Scientist: The target is endoribonuclease YbeY from a Cloacimonadota bacterium: MNTPKIKTQIENCSQYIIDEKIFFDVLKLIIQQEKLDEDSSVFLRLTDDDSIKILNKKYLGRDEFTDVISFSAEIPQSSFLGNIIIDVNVANRQKGMATFKDELQKLFLHALLHLLGYDHLAEKKMLEMSEKEQQYLNIIREK

The starting minibinder is: QRETLARRAMRLYLLLLELVKRKKGSSDPEEIRRLEAEIREVAREFQRLARRHGIRVYYDRRRR

Modelled complex:
Amino acid sequence: MNTPKIKTQIENCSQYIIDEKIFFDVLKLIIQQEKLDEDSSVFLRLTDDDSIKILNKKYLGRDEFTDVISFSAEIPQSSFLGNIIIDVNVANRQKGMATFKDELQKLFLHALLHLLGYDHLAEKKMLEMSEKEQQYLNIIREK
Amino acid sequence: QRETLARRAMRLYLLLLELVKRKKGSSDPEEIRRLEAEIREVAREFQRLARRHGIRVYYDRRRR
């Protein structure tokens, strides 16, 4: 019995004008480089308030404020990777180091790697994830 | 058709965000108390859903 296909959906609920193409560029690269199903998909929501930080720390057991949550689908035989929610204000607070676009792509890439099973709970896995993240950032930034 | 686990988990998380926003904007002590209880109940449901079905959850902040 086949699982229903879930298409990529990007919801910008922030006050910023953000070209969705910047996220599709990252997703397409990851699909190609990680040899994922061409139908691979994700749900992405962009917000611009403190609710993620408050929710994650006060009610979901985090020791520190966090600006991104992602959770994997773990659906057998489905190419739906999972869900990502980003507080875009964190990208804007780091002015002068990278463009707003570049920071959003970095946050999204990091979350995607988590959904693929990369993590940093062990030292060896942390190094592998960091190496992959840097590799893909170099490709994205070279257009 | 049955709702996917991922869609259900996302819906619970988005509900939590809305409830936190409402509580943050309220000055009515009775409403604040009700929202606090509801947020904690829905948060437990979100966490139980993730645990029961092996949904891995990652909390990140901007690095460097």
């Amino acid at each position: 019995m086949n699982t229903p296909k879930i298409k990529t959906q990007i919801e910008n609920c922030s006050q910023y004008i953000i070209d969705e193409k910047i996220f599709f560029d990252v997703l397409k690269l990851i699909i190609q480089q990680e040899k994922l199903d061409e139908d691979s998909s994700v749900f992405l929501r962009l917000t611009d308030d403190d609710s993620i930080k408050i929710l994650n720390k006060k009610y979901l057991g985090r020791d520190e404020f966090t600006d991104v949550i992602s959770f994997s689908a773990e659906i057998p035989q489905s190419s739906f990777l999972g869900n990502i929610i980003i507080d875009v204000n964190v990208a804007n607070r780091q002015k002068g180091m990278a463009t707003f676009k570049d920071e959003l792509q970095k946050l999204f890439l990091h979350a995607l790697l988590h959904l693929l099973g990369y993590d940093h709970l062990a030292e060896k896995k942390m190094l592998e994830m960091s190496e992959k993240e840097q590799q893909y950032l170099n490709i994205i930034r070279e257009k | 058709q049955r709702e996917t686990l991922a869609r259900r988990a996302m819906r619970l998380y988005l509900l939590l965000l809305e409830l936190v926003k409402r509580k943050k904007g309220s000055s009515d002590p009775e409403e604040i108390r009700r929202l606090e209880a509801e947020i904690r109940e829905v948060a437990r449901e979100f966490q139980r859903l993730a645990r029961r079905h092996g949904i891995r959850v990652y909390y990140d902040r901007r690095r460097r």

Where does it sit?

Colleague: Its two helices cover a largely hydrophobic patch around target L55, Y59, L60 and F71. Its strand pairs with the target's D67–S72 stretch, near H110 and H114. The structures, and every verdict on stronger or weaker binding, come from computation rather than measurement.

Scientist: Take Y13H, Y59F and R61H. Binder Y13, in helix 1, lies against target L55, L60, I69, F71 and I85 and hydrogen-bonds to N56. Binder Y59, on the strand, touches target I69, and binder R61 pairs with target E64.

Colleague: Predicted binding is much weaker. F59 keeps its contacts and H61 shifts to target D63 and F65, but H13 loses target N56, L60 and I85. Histidine may be too small and polar here. The starting design remains the parent, the best so far.

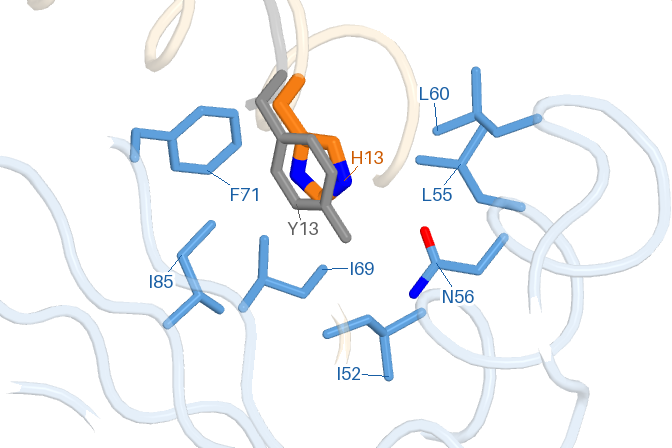
Y13H near target N56, L60 and F71, with the old side chain gray, the new orange and target residues blue. These views use one predicted model apiece and draw its polar contacts as dashes; the discussion ignores those that don't recur across predictions.

Scientist: What about A6L, L16Y and Q47M? These helical residues touch target A73 and F80, L55, and L60, respectively.

Colleague: The calculation strongly disfavors them and finds no reliable pose. Larger side chains at binder 6 or 16 might crowd the interface.

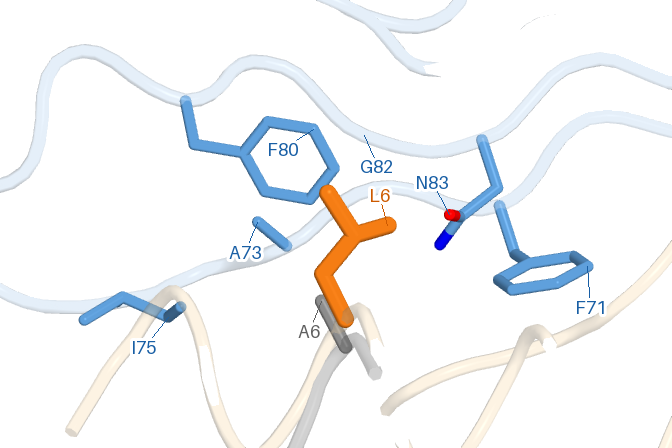
A6L overlaid on the parent's pose, near target A73 and F80.

Scientist: And L17V, A43V, I55V and R64Q? Binder L17 meets target S51, I52 and L55, A43 grazes target L60, I55 touches target F71, and R64 has no steady partner.

Colleague: This design is predicted to bind more tightly and becomes the parent. V17 sits against target D49 and I52, V43 reaches target L60, and V55 leaves target F71. Binder R61 now pairs with target D63. The helices may fit better, though no swap is isolated.

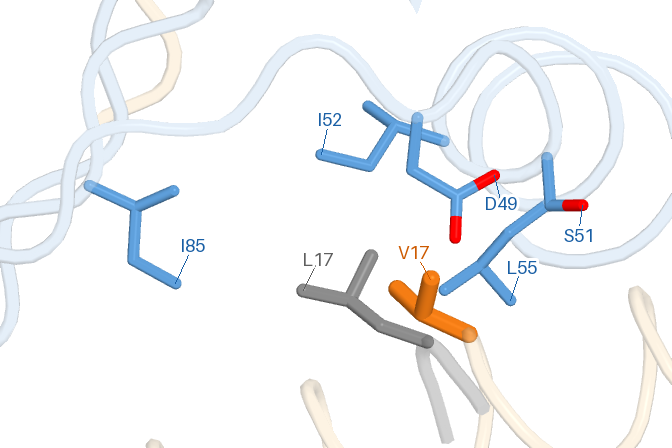
L17V beside target D49, I52 and L55.

Scientist: How do L16K, Y59W and R61Q fare? Binder L16 touches target L55, Y59 lies along target R62, T66 and I69, and R61 has that salt bridge.

Colleague: They are predicted to be very harmful, leaving no dependable pose. Putting charge beside a leucine, enlarging the ring or removing the bridge could each matter.

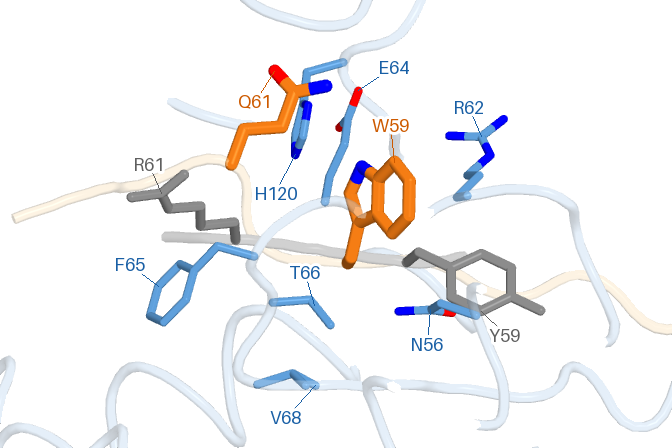
Y59W and R61Q near target R62, F65 and T66.

Scientist: Consider L16A, D60P and R62D. Besides L16's contact, binder D60 hydrogen-bonds to the backbone of target D67 and V68 and to H110 and H114. Binder R62, in the tail, pairs with target E133.

Colleague: Predicted binding is weaker. A16 still touches target L55, but P60 loses the hydrogen bonds and D62 the salt bridge. Proline lacks a backbone NH, which probably undermines strand pairing.

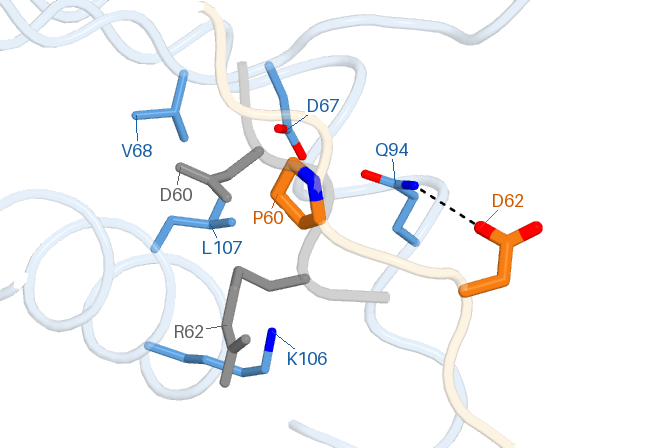
D60P and R62D near target D67, V68 and K106, with the parent overlaid on the new pose.

Scientist: What of A6N, E36R and Y59N? Binder A6 sits against target F71 and A73, E36 in helix 2 hydrogen-bonds to target Y59, and binder Y59 flanks target I69.

Colleague: The design is predicted to bind far more weakly. N6 adds hydrogen bonds, but R36 and N59 lose their hold, and pairing with target S70 and S72 disappears. The new bonds seem poor compensation for a loosened strand.

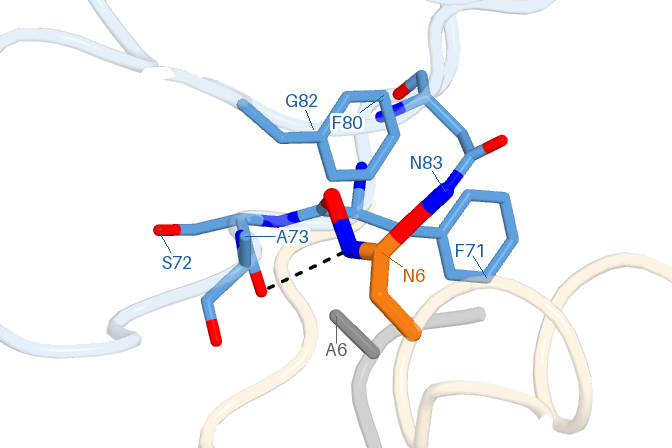
A6N near target F71, S72 and N83.

Scientist: Next, L14D, G54H, R61D and R63S. Binder L14 touches target R45 and I85, R61 bridges to target D63, and loop residues G54 and R63 make only glancing contact.

Colleague: These are strongly disfavored by the calculation. D14 pairs with target R45 but loses I85. S63 hydrogen-bonds to target E64, while D61 brings a like charge close to it. Lost packing and repulsion may both contribute.

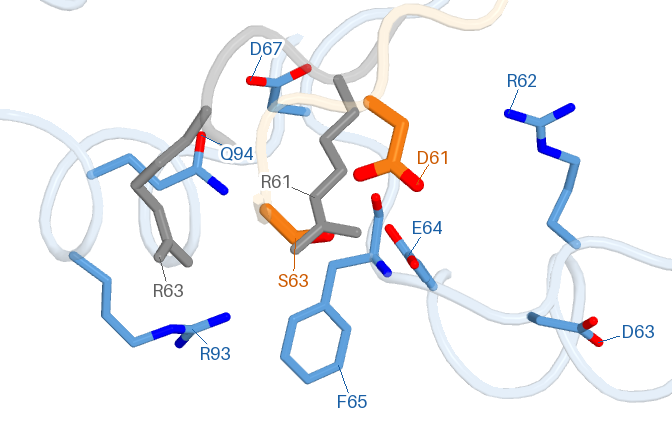
R61D and R63S near target D63 and E64.

Scientist: And K21A, K24E and D60P? The helix 1 lysines skim the area around target S51, while binder D60 bonds to the strand and histidines.

Colleague: Predicted binding is far weaker. A21 and E24 gain contacts with target S51 and I54, but P60 again forfeits the hydrogen bonds. The contacts don't explain why this proline design fares worse than the earlier one.

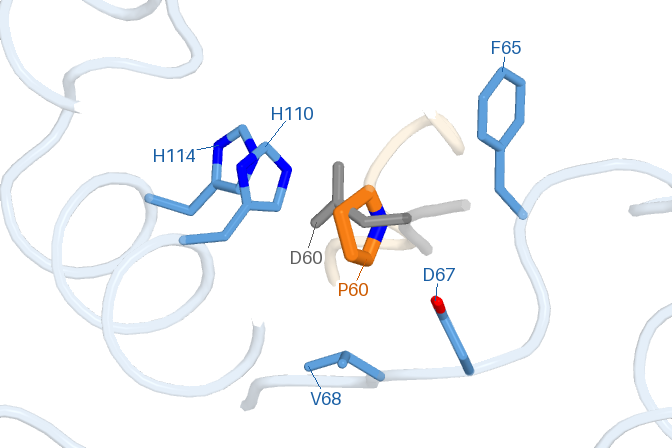
D60P beside target V68, H110 and H114.

Scientist: What happens with Y13G, L16M, D60I and R63L? Binder Y13 and L16 cover target L55, D60 meets the histidines, and R63 brushes target Q94.

Colleague: The calculation heavily disfavors this design and cannot place it reliably. Glycine likely leaves a cavity and weakens the helix, and isoleucine's side chain cannot hydrogen-bond.

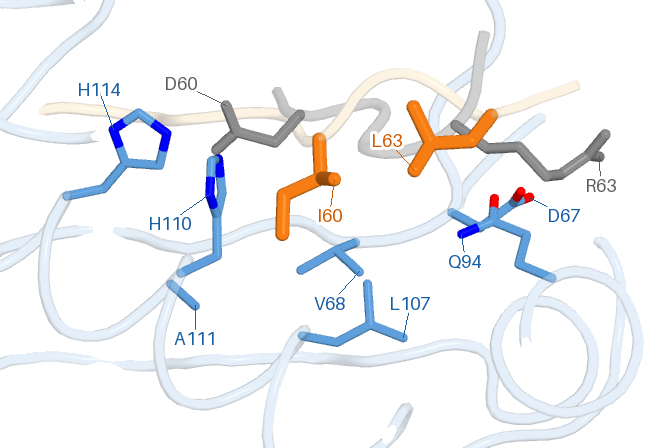
D60I and R63L near target Q94, H110 and H114.

Scientist: How about A9V, E36M and R61N? Binder A9 rests on target F71, E36 bonds to target Y59, and R61 pairs with target D63.

Colleague: They are predicted to be very harmful, with no trustworthy pose. Valine might crowd target F71, and the other swaps remove charged partners.

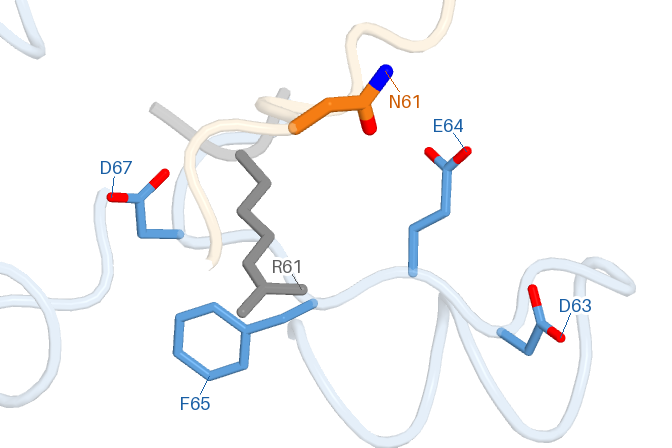
R61N near target D63 and F65.

Scientist: Take R7T, I39V and R63D. Binder R7, in helix 1, grazes target F80 and N83, I39 in helix 2 touches target Y59, and R63 brushes target Q94.

Colleague: Predicted binding is stronger, and this becomes the parent. T7 hydrogen-bonds to target N83, V39 retains its contact, and D63 has no steady partner. Binder D60 also reaches target H120. The added bonds plausibly help, though credit can't be divided.

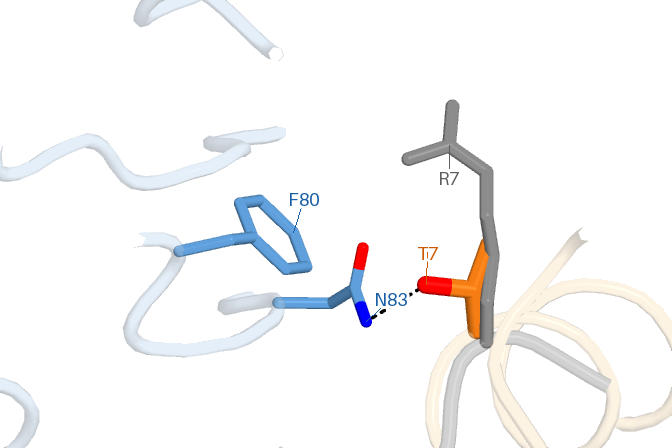
R7T beside target F80 and N83.

Scientist: What about T7Y, M10I, Y13W and D60L? Binder T7 and Y13 bond to target N83 and N56, M10 nestles among target F43, F71, N83 and I85, and D60 bonds to the histidines.

Colleague: This is predicted to bind much more weakly. Y7, W13 and L60 lose those hydrogen bonds, and I10 loses target F43 and I85. Greasy contact apparently doesn't replace well-placed polar groups.

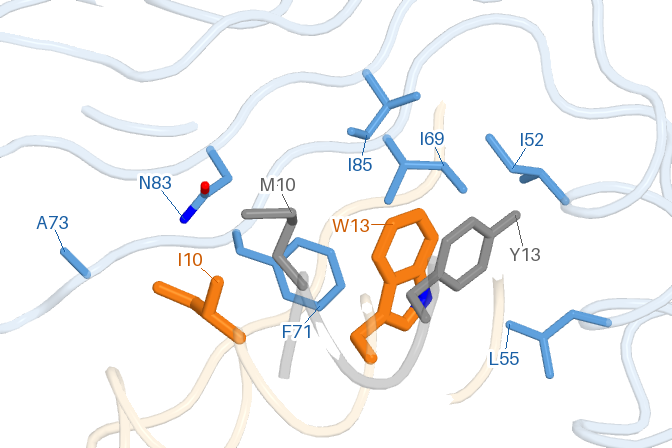
Y13W and M10I near target L55, F71 and I85.

Scientist: And L14S, E36D, R40H and V43L? Binder L14 touches target R45 and I85, E36 and R40 hold target Y59, and V43 meets target L60.

Colleague: The calculation disfavors them. S14 bonds to target R45 but loses I85. L43 gains target Y59, while D36 and H40 hardly reach it, perhaps being too short.

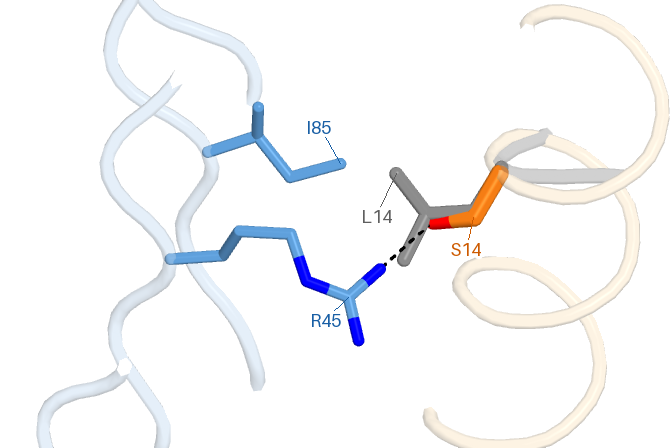
L14S beside target R45 and I85.

Scientist: Consider Q1N, T7F and Y58N. Binder Q1 grazes target I6, T7 bonds to target N83, and strand residue Y58 lies against target S70 and H114.

Colleague: Predicted binding is weaker. N1 makes little contact, and N58 keeps the backbone pairing but not the packing against target S70. Binder bonds to target N83 and H120 vanish, which may explain the decline.

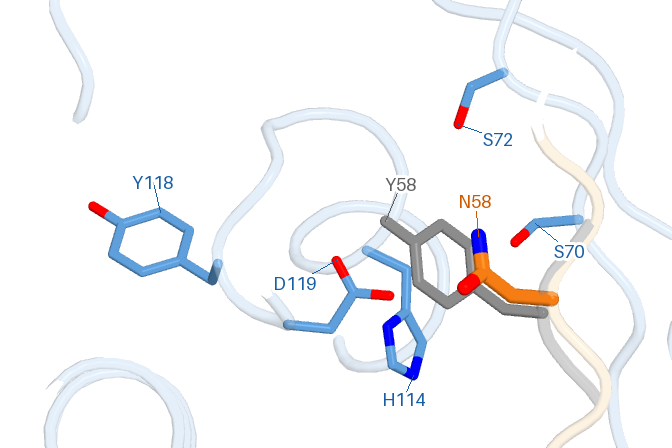
Y58N near target S70 and H114.

Scientist: What of L16R, E36D, R40Y and R62K? Binder L16 touches target L55, E36 and R40 hold target Y59, and R62 now pairs with target E103.

Colleague: The set is predicted to be very harmful, and no convincing pose emerges. Lysine preserves the charge at binder 62, but without contacts the cause stays open.

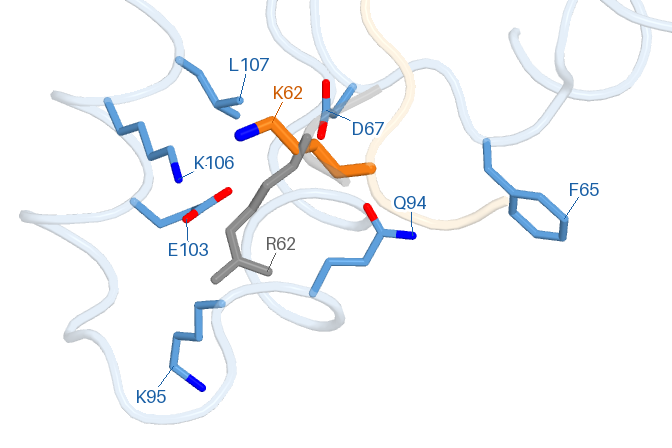
R62K overlaid on the parent's pose, near target E103 and L107.

Scientist: How do E36N, G54F and Y59F do? Binder E36 bonds to target Y59, G54 skims target E74, and binder Y59 lines target T66 and I69.

Colleague: They are disfavored by the calculation. F54 adds little, and F59 gains target N56 and L60. However, N36 lets go, and binder D60 loses its bond to target H110. Those losses may outweigh the extra packing.

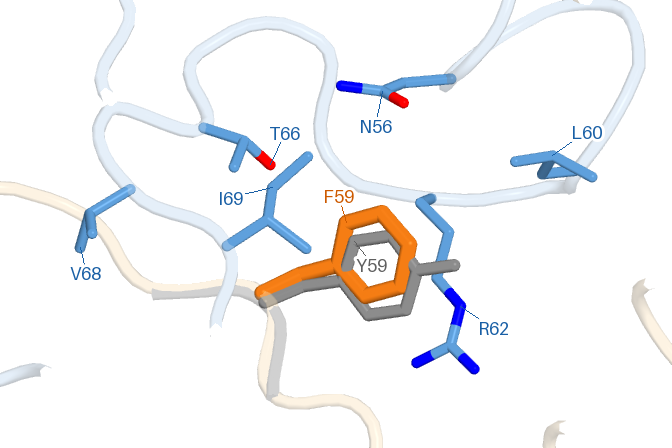
Y59F near target N56, L60 and I69.

Scientist: And M10V, Y58L and D60N? Binder M10 reaches target F43 and I85, Y58 covers target S70 and H114, and D60 bonds to the histidines.

Colleague: This is predicted to bind more weakly. V10 loses target F43 and I85, and L58 packs less. N60 preserves strand pairing but drops the bonds to target H114 and H120, suggesting that an amide imitates the carboxylate imperfectly.

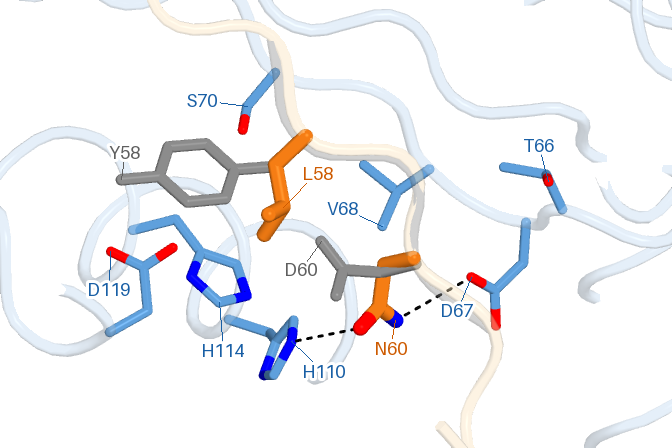
D60N and Y58L near target S70, H110 and H114.

Scientist: Take L14Q, V57Q and R62E. Binder L14 touches target R45 and I85, strand residue V57 meets target F71, and R62 bridges to target E103.

Colleague: Predicted binding is much weaker. Q14 hardly makes contact, Q57 trades target F71 for a bond to target R62, and E62 disengages. Lost hydrophobic cover and the reversed charge are plausible causes.

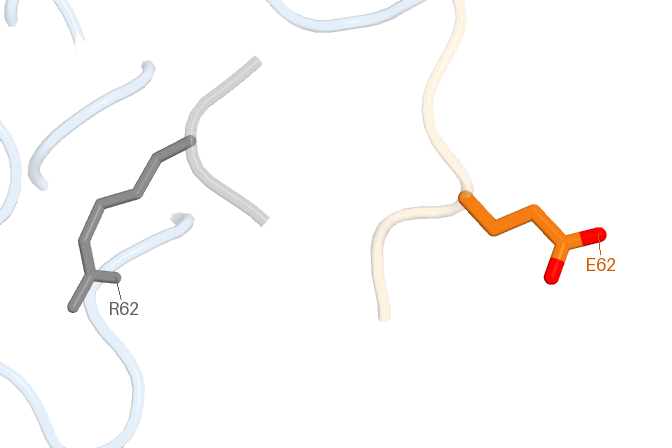
R62E with the parent overlaid on the new pose and no target residue close enough to draw.

Scientist: What about M10L, L14E, K24F and D60N? Binder M10 and L14 share target I85, K24 skims target I54, and D60 bonds to the histidines.

Colleague: The calculation strongly disfavors them. L10 keeps methionine's partners and F24 gains target I54 and K58. E14 pairs with target R45 but loses I85, and N60 misses target H120. Again, a salt bridge at binder 14 may not repay lost packing.

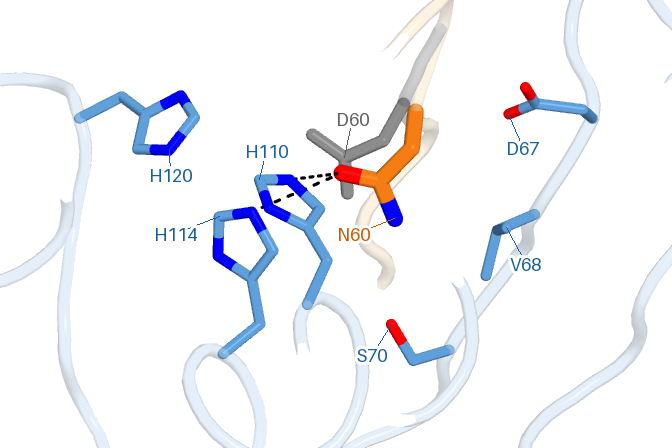
D60N near target H110, H114 and H120.

Scientist: Which design is best overall?

Colleague: The one carrying L17V, A43V, I55V and R64Q, plus R7T, I39V and R63D. It is predicted to bind far more tightly than the start: QRETLATRAMRLYLLLVELVKRKKGSSDPEEIRRLEAEVREVVREFQRLARRHGVRVYYDRRDQ

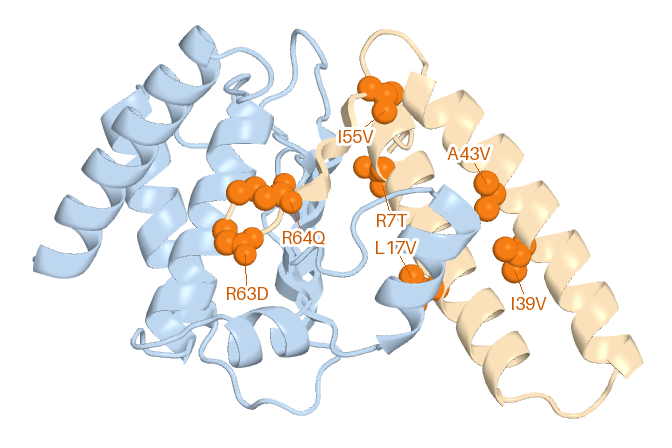
The final complex, with the target pale blue, the binder pale orange and changed side chains as orange spheres.

Scientist: So what does this target want?

Colleague: Swaps came in groups, so single-position preferences are inferences. On helix 1, the predictions favor small A6 and A9, hydrophobic M10, L14, L16 and V17, and Y13, which both covers the patch and bonds to target N56. Binder T7 suits target N83. On helix 2, they favor E36 and R40 reaching target Y59, with valines at 39 and 43.

On the binder's strand, they favor intact backbone pairing, hydrophobic V57, tyrosines at 58 and 59, and D60 facing the histidines, followed by arginines at 61 and 62 for target D63 and E103. In the binder, avoid polar residues at 14, proline or greasy residues at 60, acids at 61 and 62, and shortening E36.